The target is fumarylacetoacetase.

Target sequence: MSFISIPKNCHFSYQNLPYGIFCSPNNLKPRPGVAIGNHVLDLSVIKHLFQGPLMKNVQDVFSEETLNRFMSLGKDCWHEARKTLKSLLSADNPILRDDVTLRSKAFVPLDTVTMHLPAKLVYK

Starting minibinder sequence: GDEDKKALKKFLSPAPDFIRVESIEEVKDENGDPYLVARLRVKDDDDEDDYIDVFVKKSALKEIR

Predicted starting complex, target first:
Amino acid sequence: MSFISIPKNCHFSYQNLPYGIFCSPNNLKPRPGVAIGNHVLDLSVIKHLFQGPLMKNVQDVFSEETLNRFMSLGKDCWHEARKTLKSLLSADNPILRDDVTLRSKAFVPLDTVTMHLPAKLVYK
Amino acid sequence: GDEDKKALKKFLSPAPDFIRVESIEEVKDENGDPYLVARLRVKDDDDEDDYIDVFVKKSALKEIR
């Protein structure tokens, strides 16, 4: 159960949380975000909140222009990151829910963003 | 349709080598705008909880078609 309201007929529910690369009118740098409801959660804004033992040392993957490095970290890191996201978006967790300034910066309307390809091909 | 899914799967397949694309689904946001969601897993790993979902707007796929 999340403090974010999920519109009807929107795929981007609290159970899904897919990662993408986006930019916004206020910040043209492509960067990681998670789709939730009619918003993108800007991971670069909240990367300091990934405090689990695996992700704490690699928070900068959420400031990169592709998901390549995050994908390369492997399944244990993906699992921990998802648990952290579920916790931060939970209606019972005040860390993100009640921080008005951080919340206003982190949630970007999906209809205002530009989505980029999530990865780059590596050429030899 | 299916061409977009094939394009995204091909685009994602080279890196990293230990990852496989399990599935690609076409989905829509609140406004009906179409996206693809790809579910990625470690090769030879069947644990239901060990995946990463990535998404892209279908209009962004023009670069790789």
């Amino acid at each position: 159960m999340s403090f974010i309201s999920i519109p009807k007929n929107c795929h981007f529910s609290y159970q899904n949380l897919p990662y993408g690369i986006f930019c916004s009118p206020n910040n043209l740098k492509p960067r990681p975000g998670v789709a939730i409801g009619n918003h993108v959660l800007d991971l670069s804004v909240i990367k300091h909140l990934f405090q689990g033992p695996l992700m704490k040392n690699v928070q900068d993957v959420f400031s990169e222009e592709t998901l390549n490095r995050f994908m390369s970290l492997g399944k244990d890191c993906w699992h921990e990151a998802r648990k952290t996201l579920k916790s931060l978006l939970s209606a019972d967790n005040p860390i993100l829910r009640d921080d008005v300034t951080l919340r206003s910066k982190a949630f970007v309307p999906l209809d205002t963003v530009t989505m980029h390809l999530p990865a780059k091909l590596v050429y030899k | 349709g299916d061409e977009d899914k094939k394009a995204l799967k091909k685009f994602l397949s080279p890196a990293p080598d230990f990852i496989r694309v399990e599935s690609i689904e076409e989905v829509k946001d609140e406004n009906g705008d179409p996206y693809l969601v790809a579910r990625l897993r470690v090769k030879d790993d069947d644990d239901e909880d060990d995946y990463i979902d990535v998404f892209v707007k279908k209009s962004a796929l023009k670069e790789i078609r």

All structures and binding effects here were computed rather than measured, and may be mistaken.

In our computational screen, I52E, F55Q and A60E together were predicted to weaken binding greatly relative to the starting design, our baseline. Binder Ile52 had rested against target Tyr19, Phe70 and Trp78, and binder Phe55 against target Phe12, Pro18, Tyr19, Gly20, Ala35 and Met115. The mutant could not be placed reliably, so its contacts were unknown. Polar side chains probably suited these largely nonpolar patches poorly.

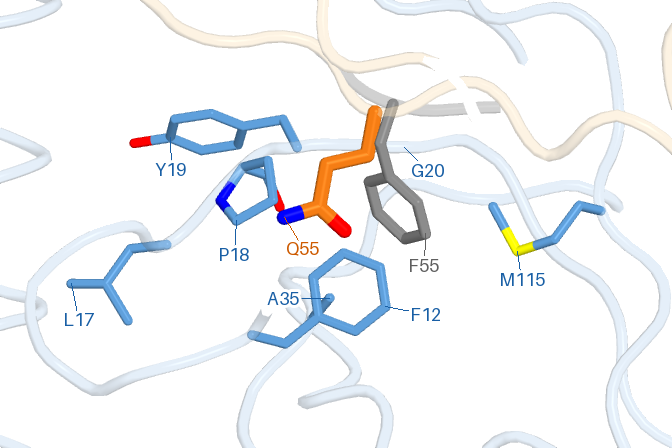
F55Q laid onto the earlier pose near target Phe12, Pro18, Tyr19 and Met115, with the old side chain gray, the new one orange and target residues blue. Only one of the repeated predictions is pictured each time, with dashes for its possible hydrogen bonds; a bond that most other predictions lack is treated as absent in the text.

Given I19L, Y35E and L61F, predicted binding dropped far below the baseline. Binder Leu19 still met target Met71 and Trp78, and binder Phe61 settled against target Leu117. Tyr35, on the binder's second strand, had covered target Phe12 and Leu110, whereas glutamate reached only Phe12. A charge beside that ring may have been costly, though the bulkier residue 61 could share the blame.

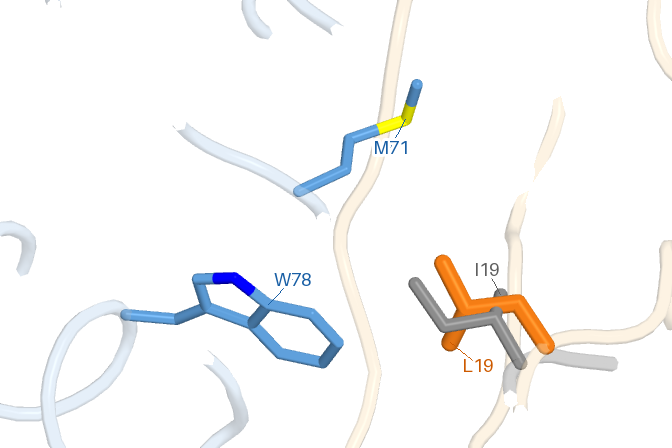
I19L beside target Met71 and Trp78.

The mutant carrying I19L, D45S and F55Y was modelled as roughly on par with the baseline and was not kept. Binder Ser45 gave up a salt bridge to target Lys75, but binder Asp50 formed one, perhaps compensating. Tyrosine at 55 retained most of the phenylalanine's contacts, including the backbone hydrogen bond to target Tyr19, suggesting room for a hydroxyl.

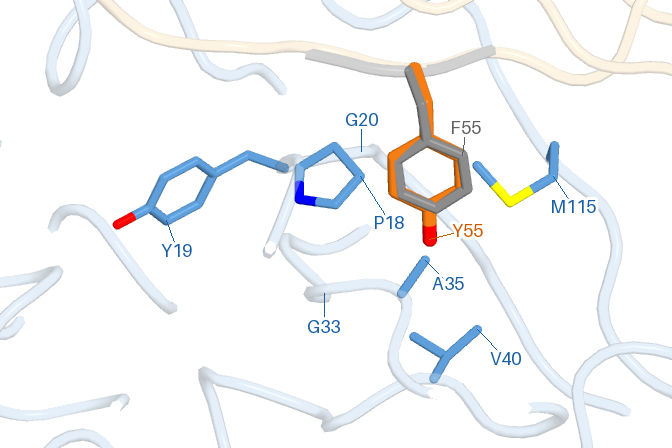
F55Y among target Pro18, Tyr19, Gly20, Ala35 and Met115.

With P14E, F18A and Y35H in place, computed binding was weaker than for the baseline. Phe18, in a binder loop, had lain across target Ser72, Gly74 and Trp78, and alanine held none of them. Binder His35 lost target Leu110, while binder Glu14 still met target Leu121. Burying less nonpolar surface was a plausible cause.

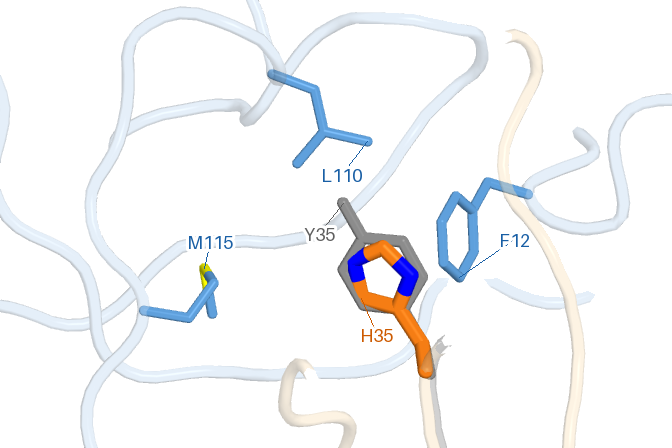
Y35H near target Phe12, Leu110 and Met115.

According to the prediction, the V37D, I52N and E63R mutant bound worse than the baseline. Asn52, on the binder's third strand, kept target Tyr19 and Trp78 but lost Phe70, and binder Arg63 let go of target Leu117. Binder Asp37 gained a hydrogen bond to target His11, which may not have repaid the cost of placing a polar amide among aromatic rings.

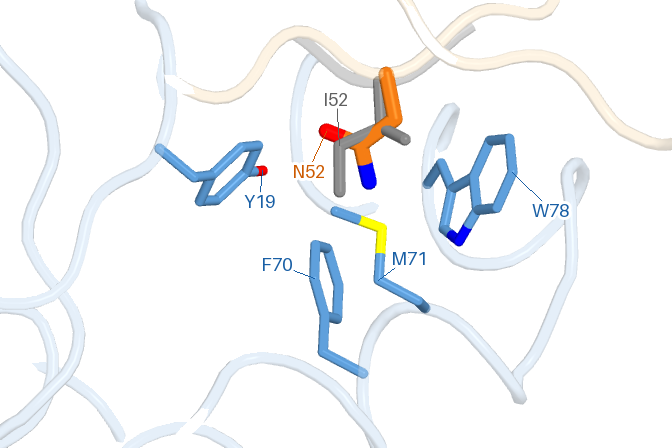
I52N near target Tyr19, Phe70, Met71 and Trp78.

F18A, Y35H and A60N made predicted binding far weaker than the baseline's. Binder Ala18 again left target Ser72, Gly74 and Trp78, and binder His35 again missed target Leu110. Binder Asn60 added a hydrogen bond to the backbone of target Met115, which alanine had only grazed. The contacts did not explain why this loss exceeded that of the earlier F18A mutant.

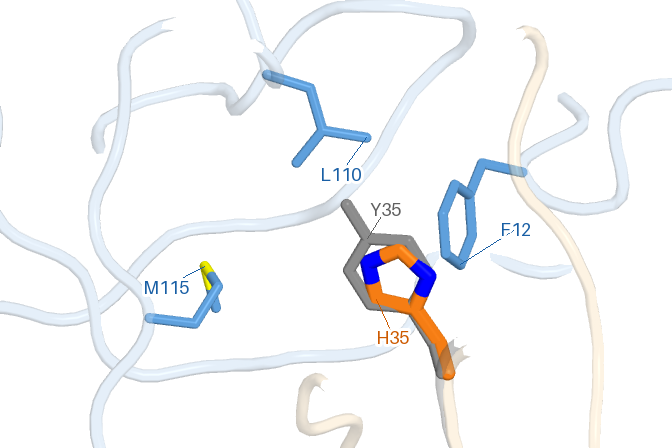
Y35H alongside target Phe12, Leu110 and Met115.

In the screen, F11Y, V27L and D53I were predicted to weaken binding relative to the baseline. Tyr11, in the binder's first helix, kept target Leu117, Ala119 and Leu121 and added a hydrogen bond to the Ala119 backbone. Binder Ile53 preserved the aspartate's contacts. Binder Val27 had touched target His11 and Phe12, but leucine met only His11, so a poorer fit there was one possible cause.

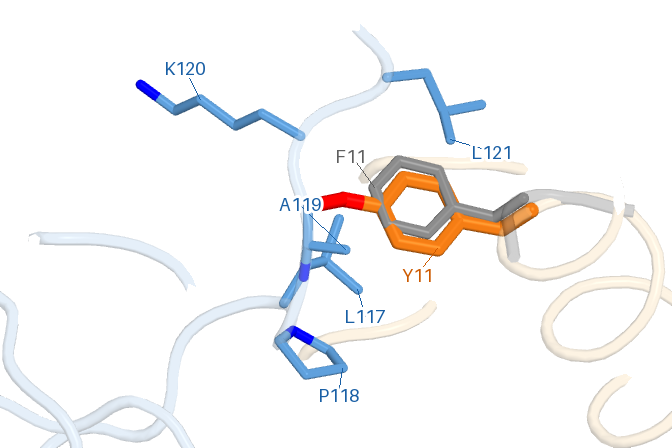
F11Y beside target Leu117, Ala119 and Leu121.

Modelled binding, given F11I, E25L and D53F, stayed about level, and the baseline was retained. The smaller binder Ile11 lost target Leu121, while binder Phe53 reached target Asn16 as well as Pro18, possibly an even trade. Position 53 kept its hydrogen bond to target Tyr19, which ran between backbones and needed no particular side chain. Binder Leu25 made no lasting contact.

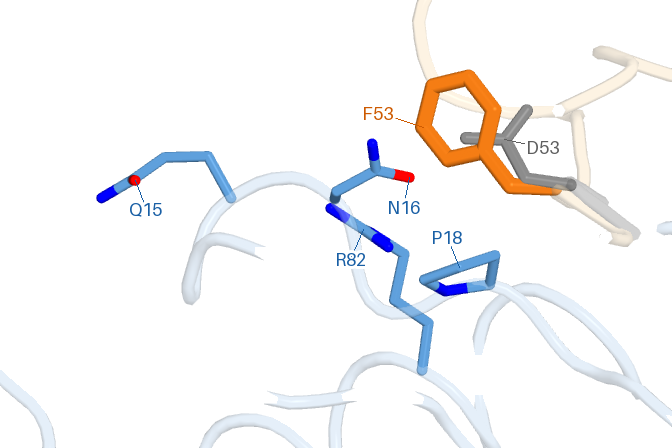
D53F near target Gln15, Asn16, Pro18 and Arg82.

The N31S, V42T and V54I mutant was predicted to be on par with the baseline and was set aside. Binder Thr42, similar in shape to valine, still lay against target Lys75 and Trp78, and binder Ile54 still met target Leu67 and Pro118. Binder Asn31 had only brushed target Asp111, so serine probably had little to lose.

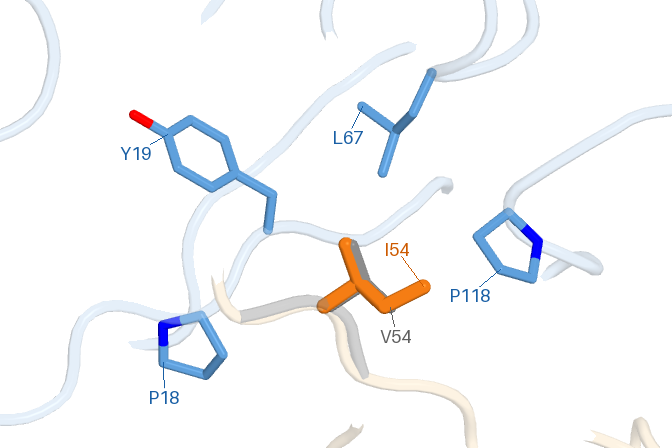
V54I among target Pro18, Tyr19, Leu67 and Pro118.

With V42I, D50Y and V56N in place, expected binding was far weaker than for the baseline. Binder Ile42 added target Gly74, and binder Tyr50 added target His79. However, binder Asn56 exchanged valine's packing against target Leu117 and Pro118 for a hydrogen bond to the backbone of target His116, and binder Phe11 lost target Ala119 and Leu121. Loosening this nonpolar patch may have outweighed the gains.

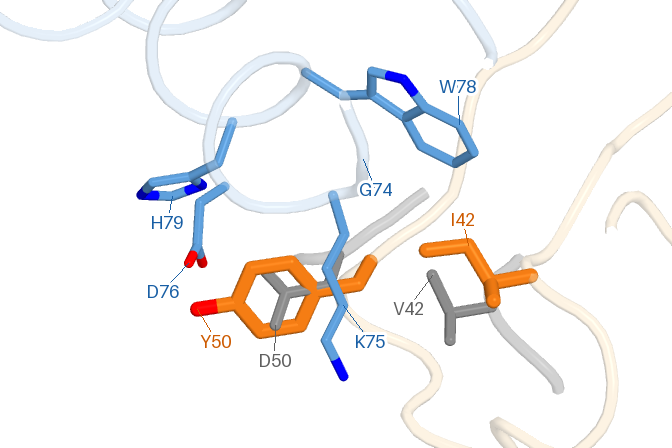
V42I and D50Y near target Gly74, Lys75, Trp78 and His79.

The prediction had the F18I, V54T and K57V mutant binding far worse than the baseline. Like alanine, isoleucine at binder position 18 held none of the ring's contacts, suggesting that being nonpolar was not enough there. Binder Thr54 kept target Pro118 but lost Leu67, while binder Val57 still met target Met115. Either loss of packing could have mattered.

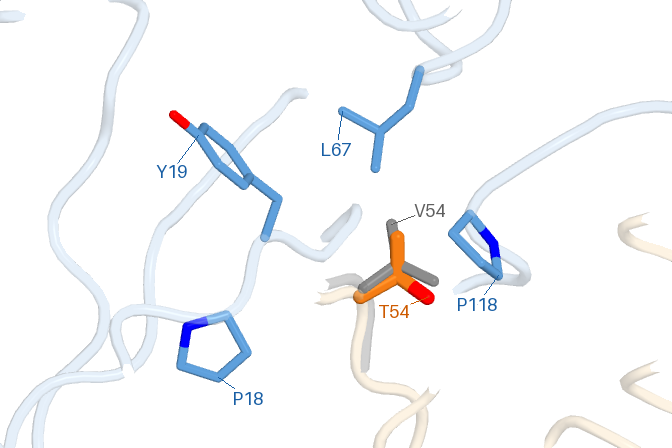
V54T among target Pro18, Tyr19, Leu67 and Pro118.

D50L, I52V and K57F made computed binding much weaker than the baseline's. The original binder residues had touched target Lys75, the aromatic cluster around target Trp78, and target Met115, respectively. No trustworthy arrangement of the complex emerged, leaving the cause uncertain. Valine may have been too short for the cluster, or the other edits may have disturbed the fit.

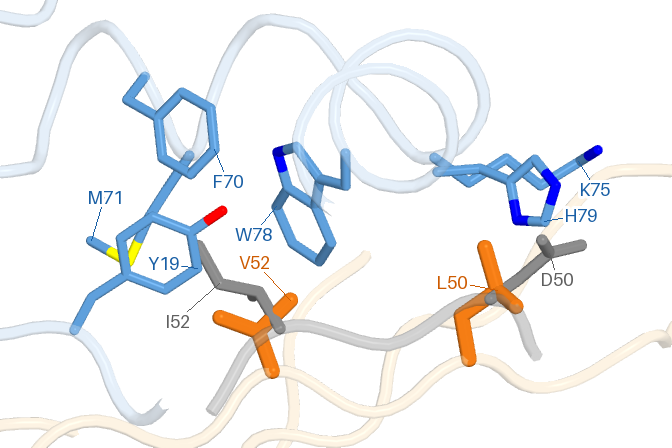
I52V and D50L near target Tyr19, Phe70, Lys75 and Trp78.

Our screen predicted that V27S, L40I and F55Y would weaken binding sharply against the baseline. Ser27, on the binder's first strand, traded packing against target His11 and Phe12 for a hydrogen bond to His11, and neighbouring binder Lys28 lost its backbone pairing with that histidine. Binder Ile40 only skimmed target Met71, where leucine had sat. Since F55Y had been tolerated earlier and kept its contacts here, the other edits were likelier causes.

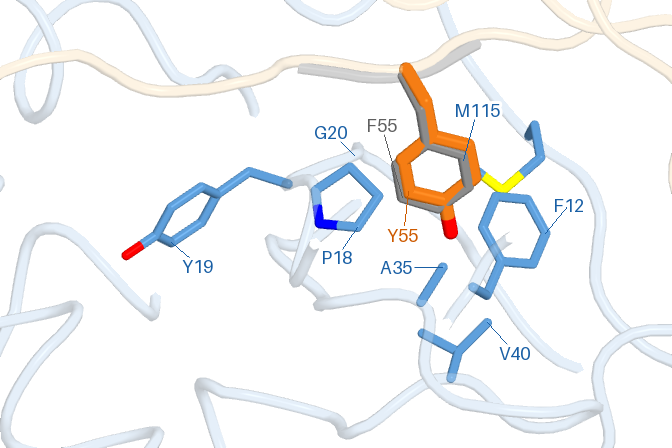
F55Y among target Phe12, Pro18, Tyr19, Ala35 and Met115.

Given D29F, D49Q and D53V, predicted binding fell far below the baseline. Binder Phe29 added target Cys10 to the aspartate's contacts with Phe12 and Leu110, binder Gln49 leaned on target His79, and binder Val53 kept the old contacts. Yet hydrogen bonds from binder Lys28 to target His11 and from binder Glu30 to target Asn38 disappeared. The bulky ring may have displaced its neighbours.

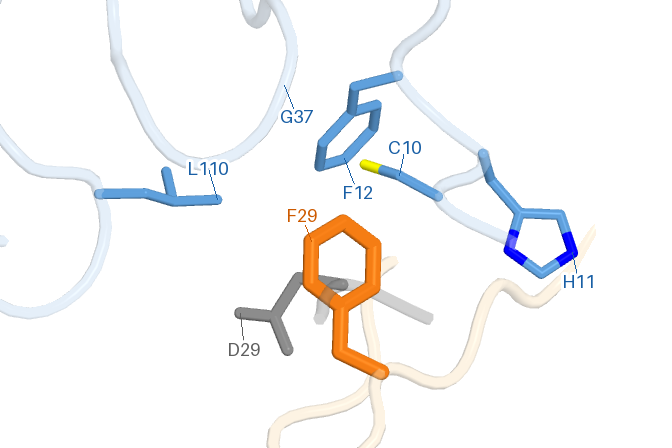
D29F beside target Cys10, His11, Phe12 and Leu110.

The P16D, I52L and A60N mutant was modelled as binding more tightly than the baseline, and it became the new baseline. Binder Leu52 kept target Tyr19, Phe70 and Trp78 and also reached Met71. Binder Asp16 gave up proline's contacts with target Met71 and Ser72, while binder Asn60 hydrogen-bonded to the backbone of target Met115. Leucine's different branching may have filled the cluster better, but no mutant isolated it, and A60N had also appeared in a losing combination.

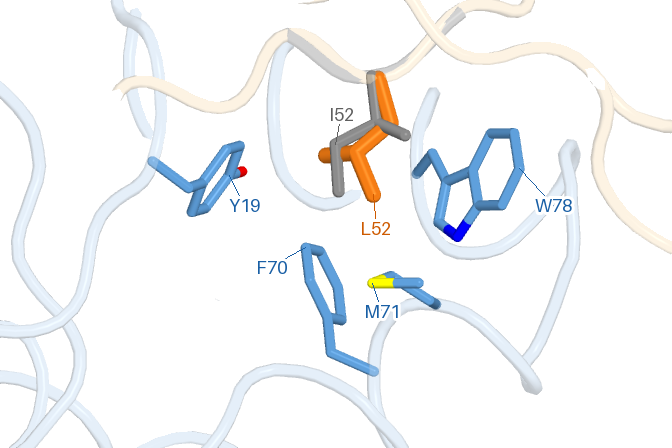
I52L among target Tyr19, Phe70, Met71 and Trp78.

With K6E, E25R and Y35H added, computed binding was about the same as for the new baseline, which stood. Binder position 6 stayed clear of the target, and binder Arg25 formed a hydrogen bond to target Asn16. Binder His35 once more lost target Leu110. Its tolerance here hinted that F18A had been the costlier edit when the two were paired.

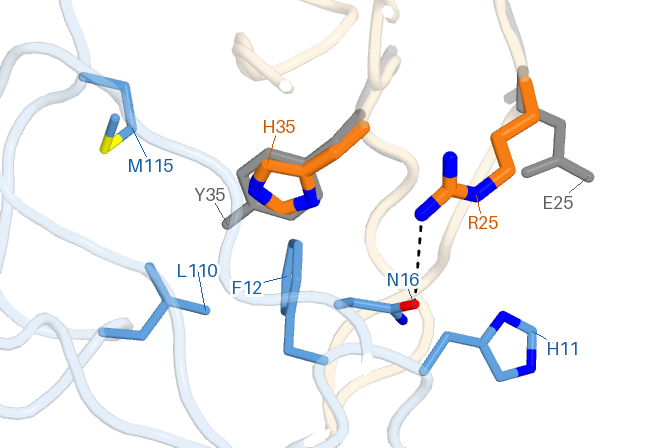
Y35H and E25R near target His11, Phe12, Asn16 and Leu110.

According to the prediction, the V27H, L40S and N60W mutant bound far worse than the baseline. Binder Val27 had rested on target His11 and Phe12, binder Leu40 on target Met71, and binder Asn60 had bonded to target Met115. The mutant's position on the target was too uncertain to interpret. Polar replacements at 27 and 40, or crowding by tryptophan, were plausible causes.

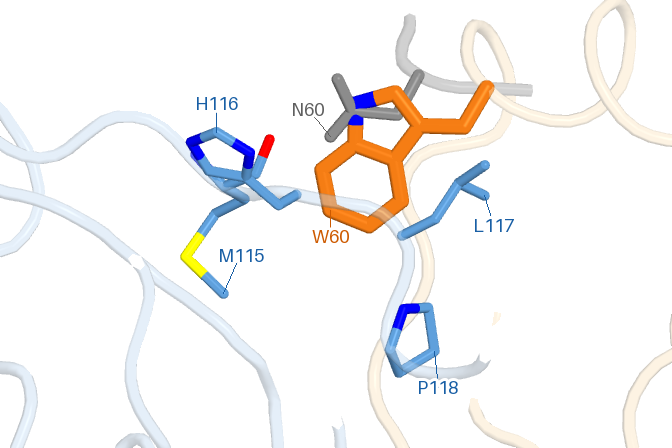
N60W near target Met115, His116, Leu117 and Pro118.

S13E, E30G and K57P made predicted binding little different from the baseline's and were not carried forward. Binder Gly30 surrendered the hydrogen bond to target Asn38 and most of its hold on target Pro7, suggesting that these loop contacts were dispensable. Binder Pro57 still met target Met115, and binder Glu13 stayed off the interface. Binder Phe18 lost target Ser72 and Gly74 without evident cost.

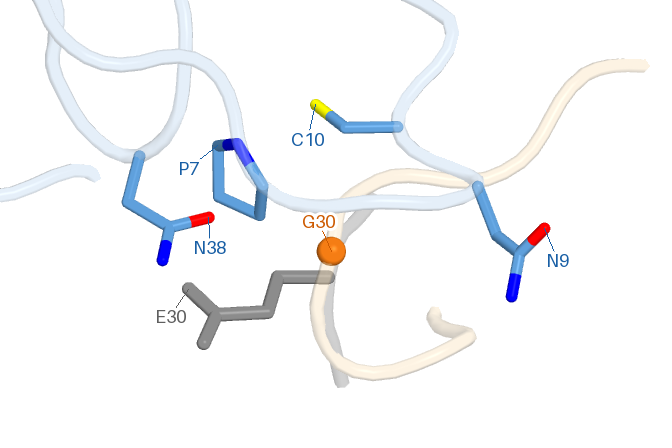
E30G near target Pro7, Asn9, Cys10 and Asn38.

In our computational screen, E25R, V42E and D50N were predicted to strengthen binding over the baseline, and all were kept. Glu42, on the binder's second strand, retained valine's packing against target Lys75 and Trp78 and added a hydrogen bond to the Lys75 backbone. Binder Asn50 still touched target Lys75 but lost the salt bridge to it and a hydrogen bond to target His79. Binder Arg25 merely grazed target Asn16, and binder Asn60 lost its bond to target Met115. Glutamate's ability to pack with its stem and bond with its tip offered a possible explanation, though it was never tested alone.

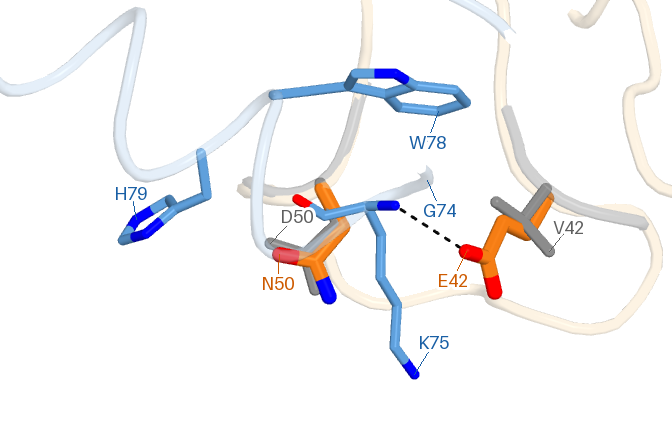
V42E and D50N beside target Gly74, Lys75, Trp78 and His79.

This mutant was the best design overall. It carried P16D, E25R, V42E, D50N, I52L and A60N, and was predicted to bind far better than the start, with a confidently modelled interface.

Final sequence: GDEDKKALKKFLSPADDFIRVESIREVKDENGDPYLVARLREKDDDDEDNYLDVFVKKSNLKEIR

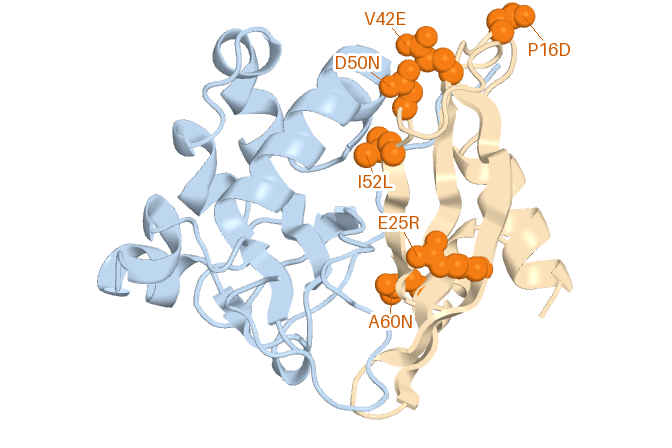
The final complex, with the target pale blue, the binder pale orange and the side chains that differ from the start as orange spheres.

The predictions favored a binder whose third strand carried the interface, with backbone hydrogen bonds from positions 53 and 55 to target Tyr19. Along that strand, they favored leucine at 52 against target Tyr19, Phe70, Met71 and Trp78, valine or isoleucine at 54 against target Leu67, phenylalanine or tyrosine at 55, and valine at 56 against target Leu117 and Pro118.

Around this core, the favored designs kept binder Phe18 near target Ser72 and Gly74, binder Val27 on target His11 and Phe12, binder Leu40 on target Met71, and a nonpolar residue at binder position 11 by target Leu117. Polar side chains fitted near target Lys75, where the best design placed Glu42, Asp45 and Asn50.

The predictions disfavored combinations that put polar residues at binder positions 27, 52, 54, 55 or 56, shortened 52, removed the ring at 18, or introduced phenylalanine at 29 or glutamate at 35. Because edits always came in groups, each of these preferences remained an inference. The recurring pattern was that a new hydrogen bond seldom made up for lost nonpolar packing in predicted binding.